# Side-chain changes in a minibinder for a TetR/AcrR family regulator

The target is a TetR/AcrR family transcriptional regulator from Lachnospiraceae.

Target sequence: MYKKQTSTVALQSQKWIAQALLRLLEQYSFKEITVTQICLEAGLVRKTFYRNFRTKEDIIHYIIDQLFLSFQTVFDIRTTPPLEIFTHYYEYWAKEKRLLTILHRDELFYLLTRKYVEYVDSVNLYFFQSHNGAFAELESYAVRFIAGGMVSILEHWLECGFKEPIDKLTQLTETLLLSANMYLSSSHLD

Starting binder sequence: MSEEVMKEVFEIMGEAKDSESIPEAWRRVQQLLKENPDDLDDFGPFFFFFLYIISAALSRLFS

Here is the predicted structure of the unmutated complex.
């Protein structure tokens, strides 16, 4: 008797549709690509497409979600030494240069930025409950500053053709975000 | 179960800022997560990446 794997089949169809869109983006702008072209490229009928996605834009959201999940290929939270975390961060994005370039080219990079904000807002919800400090009511602004800074550095690195070496960007990012000097108390200079 | 593990994760990171370095507290979190592998699927790797970065960058601001 044949076993139906509806969720497994749906997951595989989502992957095929996303891969088809990524192949088309090598040749066409996102604006030019149609659902019909995506289905033809994936070897799927339109009914299968609409089971998985309402629009072609929903595929971009899926791709970005998969992109963030694939960070585990260079970052294992159980084993990555804490002092190596920004090195692994930049190594990951260096592996994704092509996708980042496409998102920037087609004016889709803001969707990556939104995802950064979603992550830091989610972490802030939990982190706020564990802190009592002089700036507790401003935590949401502080985490948005971190997200904005990190994504801005990434986009600029892309715009410069990724030419700056990872060790330099790691050192810069650590200095800007983890240095006591960004959040100085006046006591340092007494 | 997974809520309890994550509550402990946030307690470890929240308590570390004054007397224990954030990297050392993170190693304790790493051990807890090794003992509870199923909880990783509820939160993506970037969630834990930002948890560490926010803890390290902001611990002195909010202490």
């Amino acid at each position: 008797m044949y076993k139906k794997q509806t969720s497994t089949v749906a997951l595989q169809s989502q992957k095929w549709i996303a891969q088809a869109l990524l192949r088309l983006l090598e040749q066409y702008s996102f604006k030019e690509i149609t659902v019909t072209q995506i289905c033809l490229e994936a070897g799927l009928v339109r009914k299968t497409f609409y089971r998985n996605f309402r629009t072609k834009e929903d595929i971009i959201h899926y791709i970005i979600d998969q992109l963030f999940l694939s960070f585990q290929t260079v970052f294992d939270i159980r084993t990555t030494p804490p002092l190596e975390i920004f090195t692994h961060y930049y190594e990951y994005w260096a592996k994704e240069k092509r996708l980042l370039t496409i998102l920037h080219r087609d004016e889709l990079f803001y969707l990556l930025t939104r995802k950064y904000v979603e992550y830091v807002d989610s972490v802030n919800l939990y982190f706020f409950q564990s802190h009592n400090g002089a700036f507790a009511e401003l935590e949401s602004y502080a985490v948005r500053f971190i997200a904005g800074g990190m994504v801005s550095i990434l986009e600029h690195w892309l715009e410069c053709g990724f030419k700056e070496p990872i060790d330099k960007l790691t050192q810069l990012t650590e200095t800007l975000l983890l240095s006591a000097n960004m959040y100085l108390s006046s006591s340092h200079l007494d | 179960m997974s809520e309890e593990v994550m509550k402990e994760v946030f307690e470890i990171m929240g308590e570390a800022k004054d007397s224990e370095s954030i990297p050392e507290a993170w190693r304790r979190v790493q051990q807890l997560l090794k003992e509870n592998p199923d909880d990783l699927d509820d939160f993506g790797p970037f969630f834990f990446f930002f948890l560490y970065i926010i803890s390290a960058a902001l611990s002195r601001l909010f202490s």

All structures and effects on binding are computed estimates that have not been tested experimentally.

Trial 1. The starting binder is the first template, the best design so far. P45A replaces a proline in its helix 4 that rests against target L69, F71 and Q72. Binding is predicted to worsen sharply. The variant has no reliable placement on the target. The proline ring may both fill this spot and shape the start of the helix.

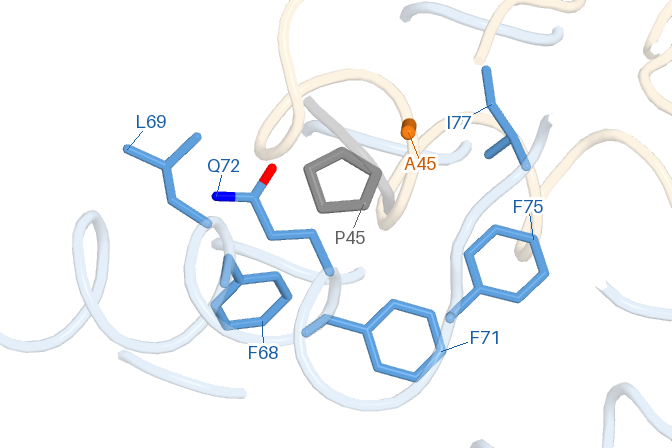
P45A overlaid on the earlier pose near target L69, F71 and Q72, with the old side chain gray, the new one orange and target residues blue. Here and below, any dashes link polar atoms that lie close in one sampled model; a bond that most other predictions lack is treated as absent in the text.

Trial 2. S55G removes a helix 4 side chain that only grazes target F127. The change renders the binder much less potent in the prediction. No dependable complex emerges. So faint a contact hardly explains this, but glycine's flexibility may destabilize the helix.

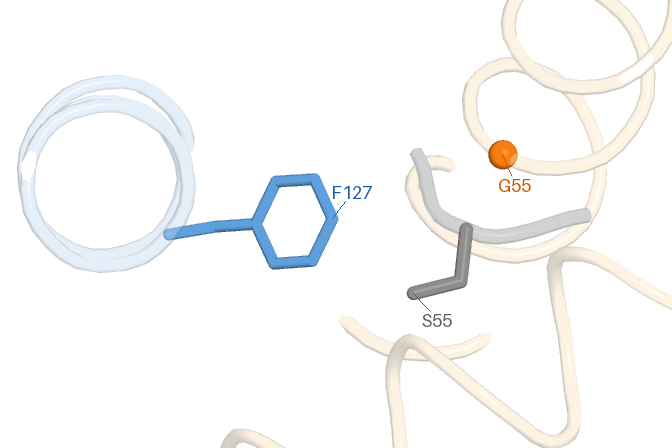
S55G beside target F127.

Trial 3. G14S, I54Y and F62Y are made together. Binder G14 brushes target H131, I54 nestles against target V120, V123 and V143, and loop residue F62 meets target F135 and E139. The result is likely a poorer binder than the template. Its position on the target is uncertain. Tyrosine may be too bulky and polar among the valines, although no change is tested alone.

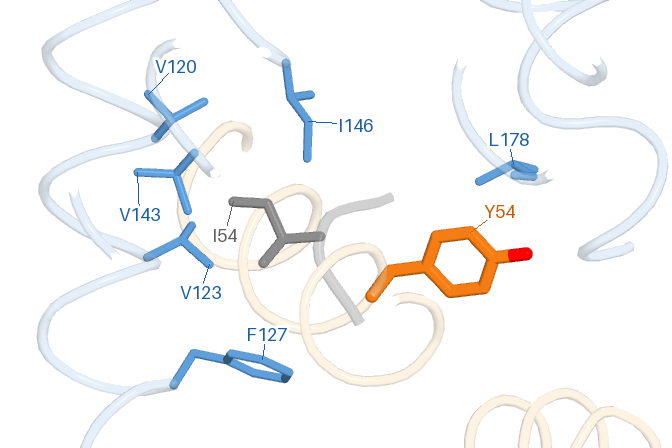
I54Y overlaid on the earlier pose among target V120, V123 and V143.

Trial 4. L61H alters a helix 4 leucine in marginal contact with target A142. Predicted binding worsens greatly. The model cannot place the variant with confidence, and the small original contact leaves the size of the loss unexplained.

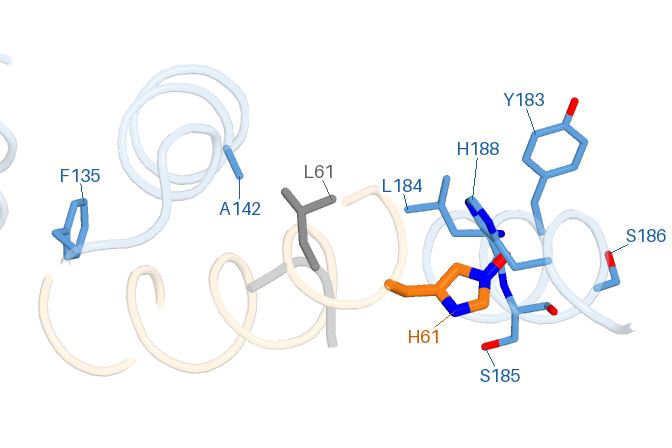
L61H near target F135, A142 and L184.

Trial 5. E11R reverses the charge of a helix 1 residue that has no persistent contact with the target. It renders the binder more potent in the model and enters the template. The arginine makes no lasting contact either, but binder F43 now meets target Y126. The benefit is presumably indirect, perhaps through overall charge or the binder's own packing.

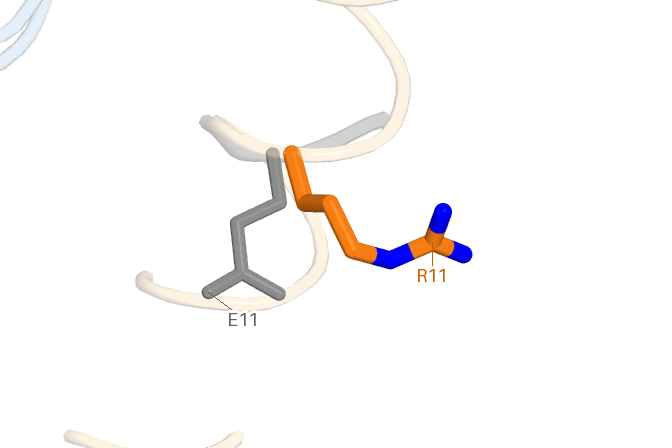
E11R, with no target residue close enough to be drawn.

Trial 6. R27Y changes a helix 2 residue lying against target P82, while F62H changes the ring that touches target F135, E139 and A142. The pair likely makes a far poorer binder than the template. No trustworthy pose is found, and the loss cannot be assigned to either change.

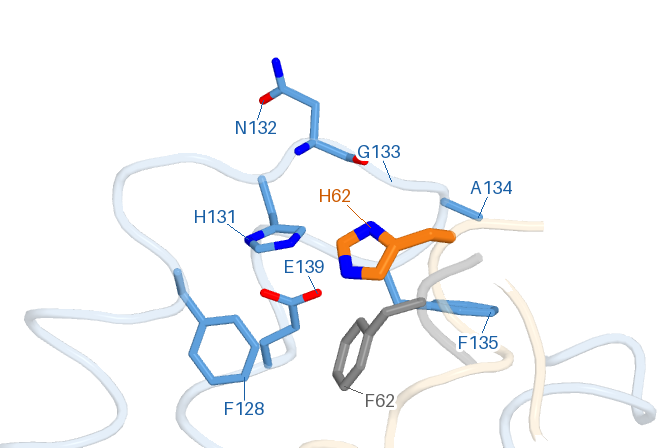
F62H near target F128, F135 and E139.

Trial 7. K34R exchanges one positive side chain for another in helix 2, where the lysine leans on target R78. Binding is predicted to improve, and the change is carried forward. The arginine keeps that contact and adds a hydrogen bond to the R78 backbone, probably helped by its longer reach and additional donors. Elsewhere, binder K17 gains contact and a hydrogen bond with target H131, while binder W26 loses target I77.

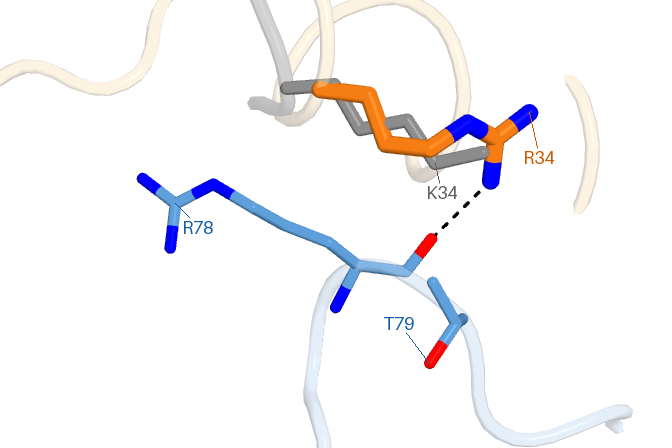
K34R beside target R78 and T79.

Trial 8. P37Q, F46K and Y52A are combined. Binder P37 skims target R78, F46 sits among target F68, F71, Y89, W93 and Y119, and Y52 lies against target P82 and I85. The changes render the binder far less potent in the prediction. The variant lacks a credible pose. Burying a charge among aromatic rings and removing the tyrosine ring are both plausible causes, but neither is isolated.

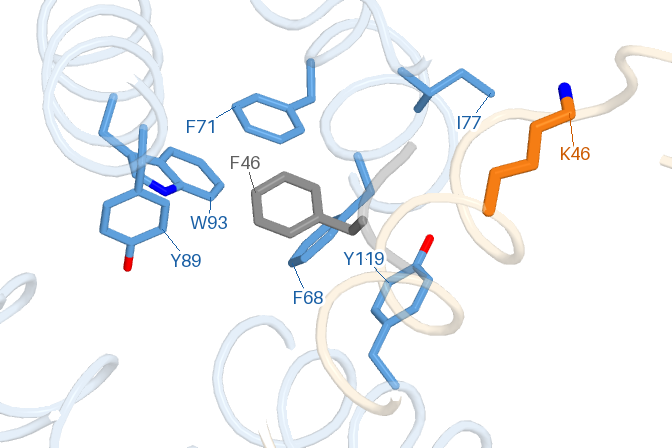
F46K overlaid on the earlier pose among target F68, F71, Y89, W93 and Y119.

Trial 9. A56L enlarges a helix 4 residue that just reaches target L178 and N181. The variant is likely a poorer binder than the template. The leucine settles against target L178, binder P45 gains target F75, and the backbone of binder R60 forms a hydrogen bond with target N181. However, binder K17 loses target F127 and H131. In this setting, the added bulk may improve local contact at a cost elsewhere.

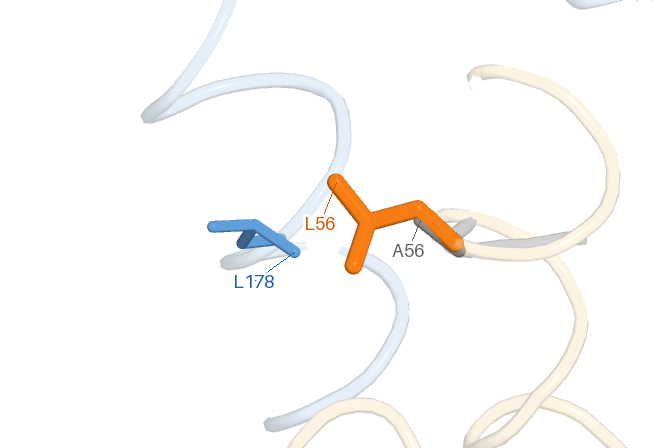
A56L beside target L178.

Trial 10. F46M puts a flexible, nonpolar chain in place of the helix 4 ring surrounded by target F68, F71, Y89, W93 and Y119. Modeled binding worsens. Methionine keeps F68, F71 and Y119 but loses Y89 and W93, and binder K17 parts from target H131. The slimmer side chain apparently fills the aromatic pocket less completely.

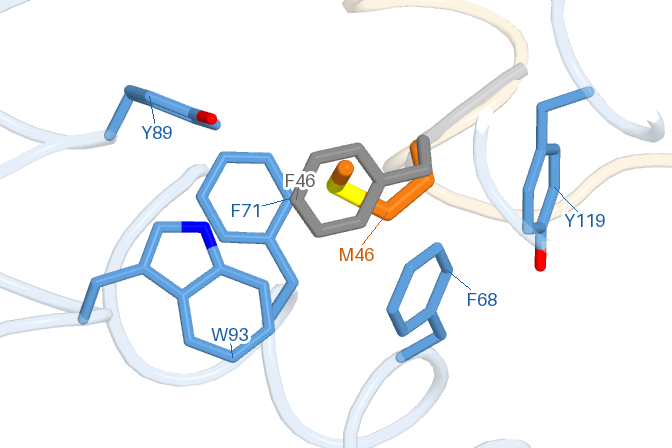
F46M among target F68, F71, Y89, W93 and Y119.

Trial 11. Q30Y, P45M and A56I are introduced together. Binder Q30, in helix 2, hydrogen-bonds to the backbone of target I77 and T80 and touches R78. Binder P45 contacts target L69, F71 and Q72, and A56 lightly meets target L178 and N181. The set is expected to render the binder much less potent. Its pose is unresolved. Losing the proline echoes trial 1, though the other changes may contribute.

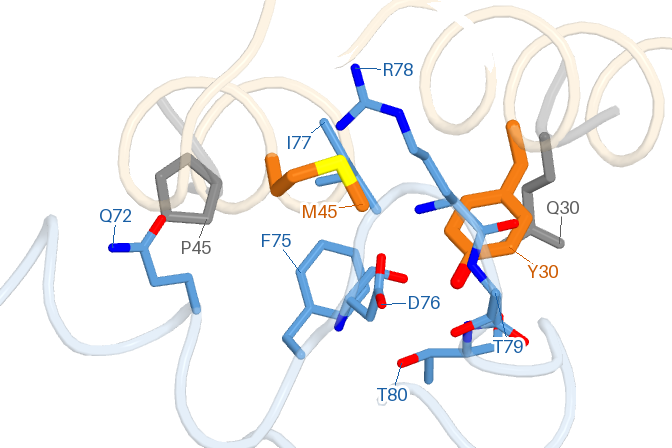
P45M and Q30Y overlaid on the earlier pose near target Q72, I77, R78 and T80.

Trial 12. Q30Y is paired with S59W. The glutamine bonds to the backbone of target I77 and T80, while the helix 4 serine grazes target N181. This is likely a far poorer binder than the template. No convincing complex is obtained. Tyrosine probably cannot reproduce the amide's hydrogen bonds, but the bulky tryptophan could also be responsible.

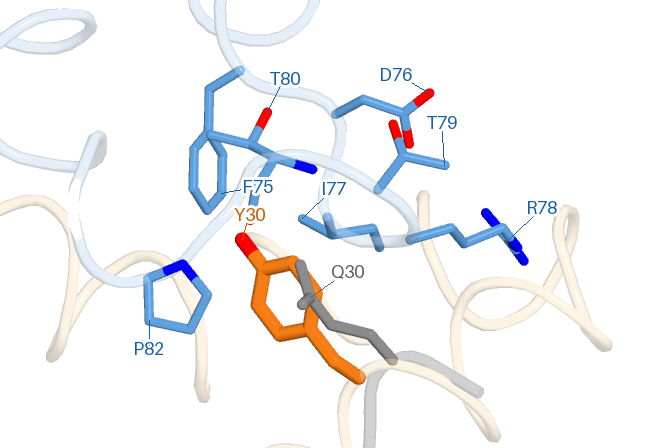
Q30Y overlaid on the earlier pose near target I77, R78 and T80.

Trial 13. F46M, at the target's aromatic pocket, is combined with R60S, which shortens a helix 4 residue resting on target N181. Binding is predicted to worsen. Methionine again misses target Y89 and W93, and binder K17 loses packing with target F127 and H131. The serine forms a hydrogen bond with N181, apparently too little to offset the cost seen for F46M alone.

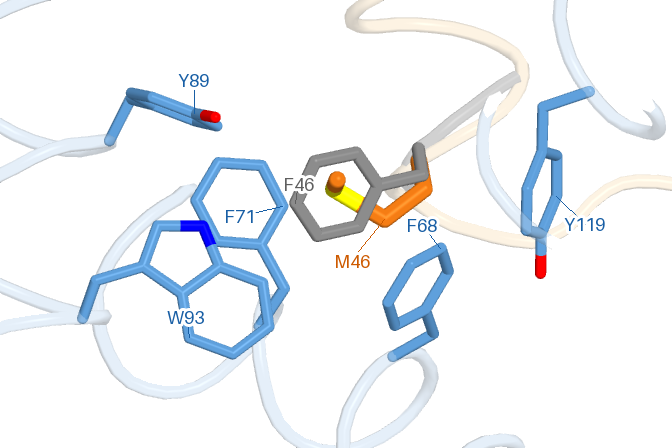
F46M within the group of target F68, F71, Y89, W93 and Y119.

Trial 14. F62H alone changes the loop residue that now contacts target F128, F135 and E139. It renders the binder less potent in the model. Histidine retains only F135. Binder L58 picks up target E139, but binder K17 loses target F127 and H131. The smaller, more polar ring seems to cover this partly aromatic patch less well.

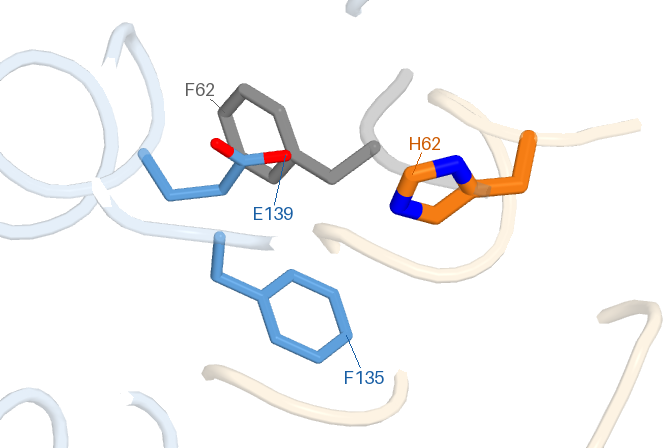
F62H near target F135 and E139, with the old binder overlaid on the new pose.

Trial 15. L40Y joins F46M and A56L. Binder L40, in helix 3, makes faint contact with target I77 and R78, F46 occupies the aromatic pocket, and A56 brushes target L178 and N181. The combination is likely a better binder than the template, and all three changes are kept. The pose shifts. Binder Y40 lies more fully against target I77 and R78, and M46 touches target F68, F71 and Y119. Binder L56 reaches target F86, L177 and L178, and its backbone bonds to N181.

Binder P23 also gains target L83, I53 gains target M150, and Y52 hydrogen-bonds to the target P82 backbone, while K17 loses target F127 and H131. F46M and A56L are each predicted to weaken binding alone, so the shifted pose may accommodate them better. L40Y is never tested separately and cannot take sole credit.

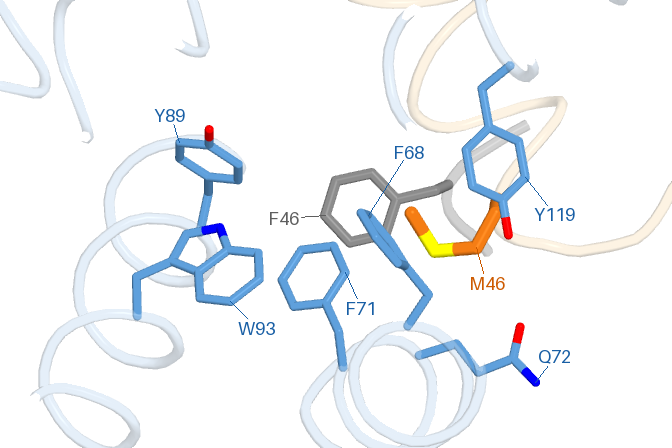
F46M near target F68, F71, Q72 and Y119.

Trial 16. P23D replaces a helix 2 proline that touches target L83. Predicted binding worsens. The aspartate contacts target P82 instead. Binder M13, W26 and F49 gain target F127, I77 and M150, respectively. However, binder F48 and F49 lose target I77 and F75, and Y52 loses its hydrogen bond to target P82. A charged group probably suits this nonpolar surface poorly.

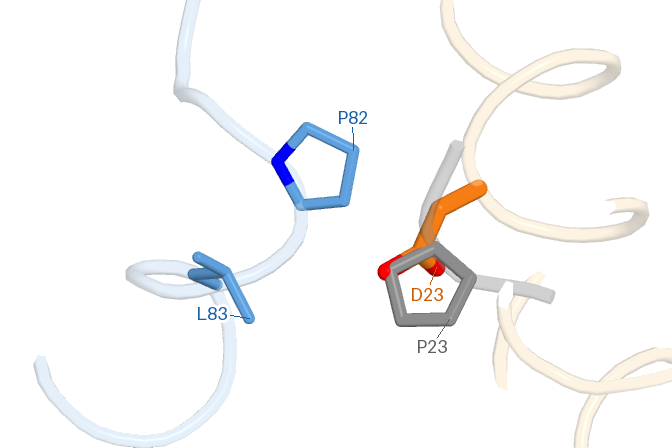
P23D beside target P82 and L83.

Trial 17. F43Y adds a hydroxyl to the helix 3 ring lying against target Y126. R60G removes a side chain touching target L184 and S185, at a position whose backbone bonds to target N181. Together they render the binder more potent in the prediction, and both are retained. Binder Y43 keeps the ring contact and adds a hydrogen bond to Y126, while G60 preserves the backbone bond. Binder P23, W26 and Q30 gain target L178, I77 and T79, respectively, and L56 loses L178. The new hydrogen bond plausibly helps, but the two effects are not separated.

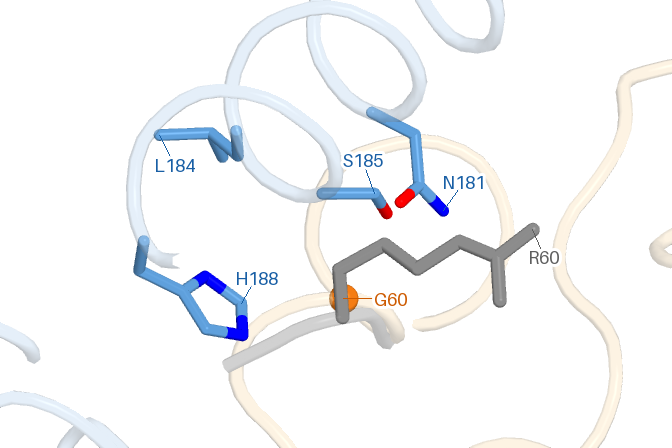
R60G near target N181, L184 and S185.

The best design overall carries E11R, K34R, L40Y, F43Y, F46M, A56L and R60G. It is predicted to bind far better than the starting binder, with a confidently modeled interface.

Final binder sequence: MSEEVMKEVFRIMGEAKDSESIPEAWRRVQQLLRENPDDYDDYGPMFFFFLYIISLALSGLFS

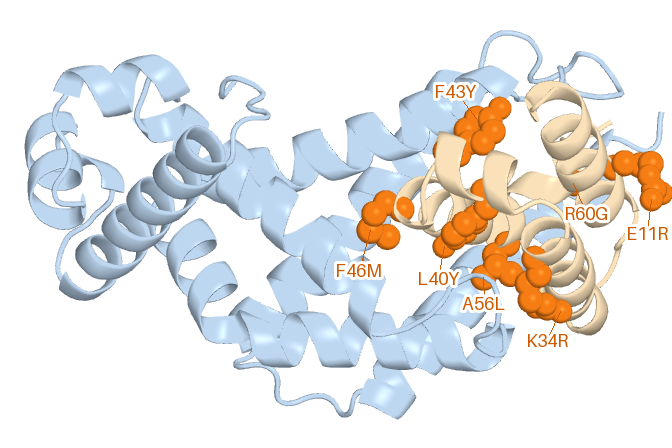
The final complex, with the target pale blue, the binder pale orange and side chains that differ from the start as orange spheres.

The predictions favor a largely nonpolar helix 4 at the center of the interface. Binder M46, F49 and F50 cover the aromatic region around target F68, F71, Y89 and Y119. Binder F47, L51, I54 and L58 follow the surface from target V123 to V143, while I53 and L56 meet target F86 and L177. Methionine at 46 and leucine at 56 are favored only when introduced together with Y40.

Around this core, the predictions favor hydrogen-bonding partners. Binder Q30 and R34 engage the backbone of the target loop from I77 to T80, Y43 pairs with target Y126, Y52 bonds to the target P82 backbone, and the far end of helix 4 bonds to target N181.

They also favor keeping binder P23, P45, S55, L61 and F62, and avoiding aspartate at 23, alanine at 45, glycine at 55 and histidine at 61 or 62. Lysine at 46 and tyrosine at 30 or 54 also appear unfavorable, although that evidence comes only from combined changes.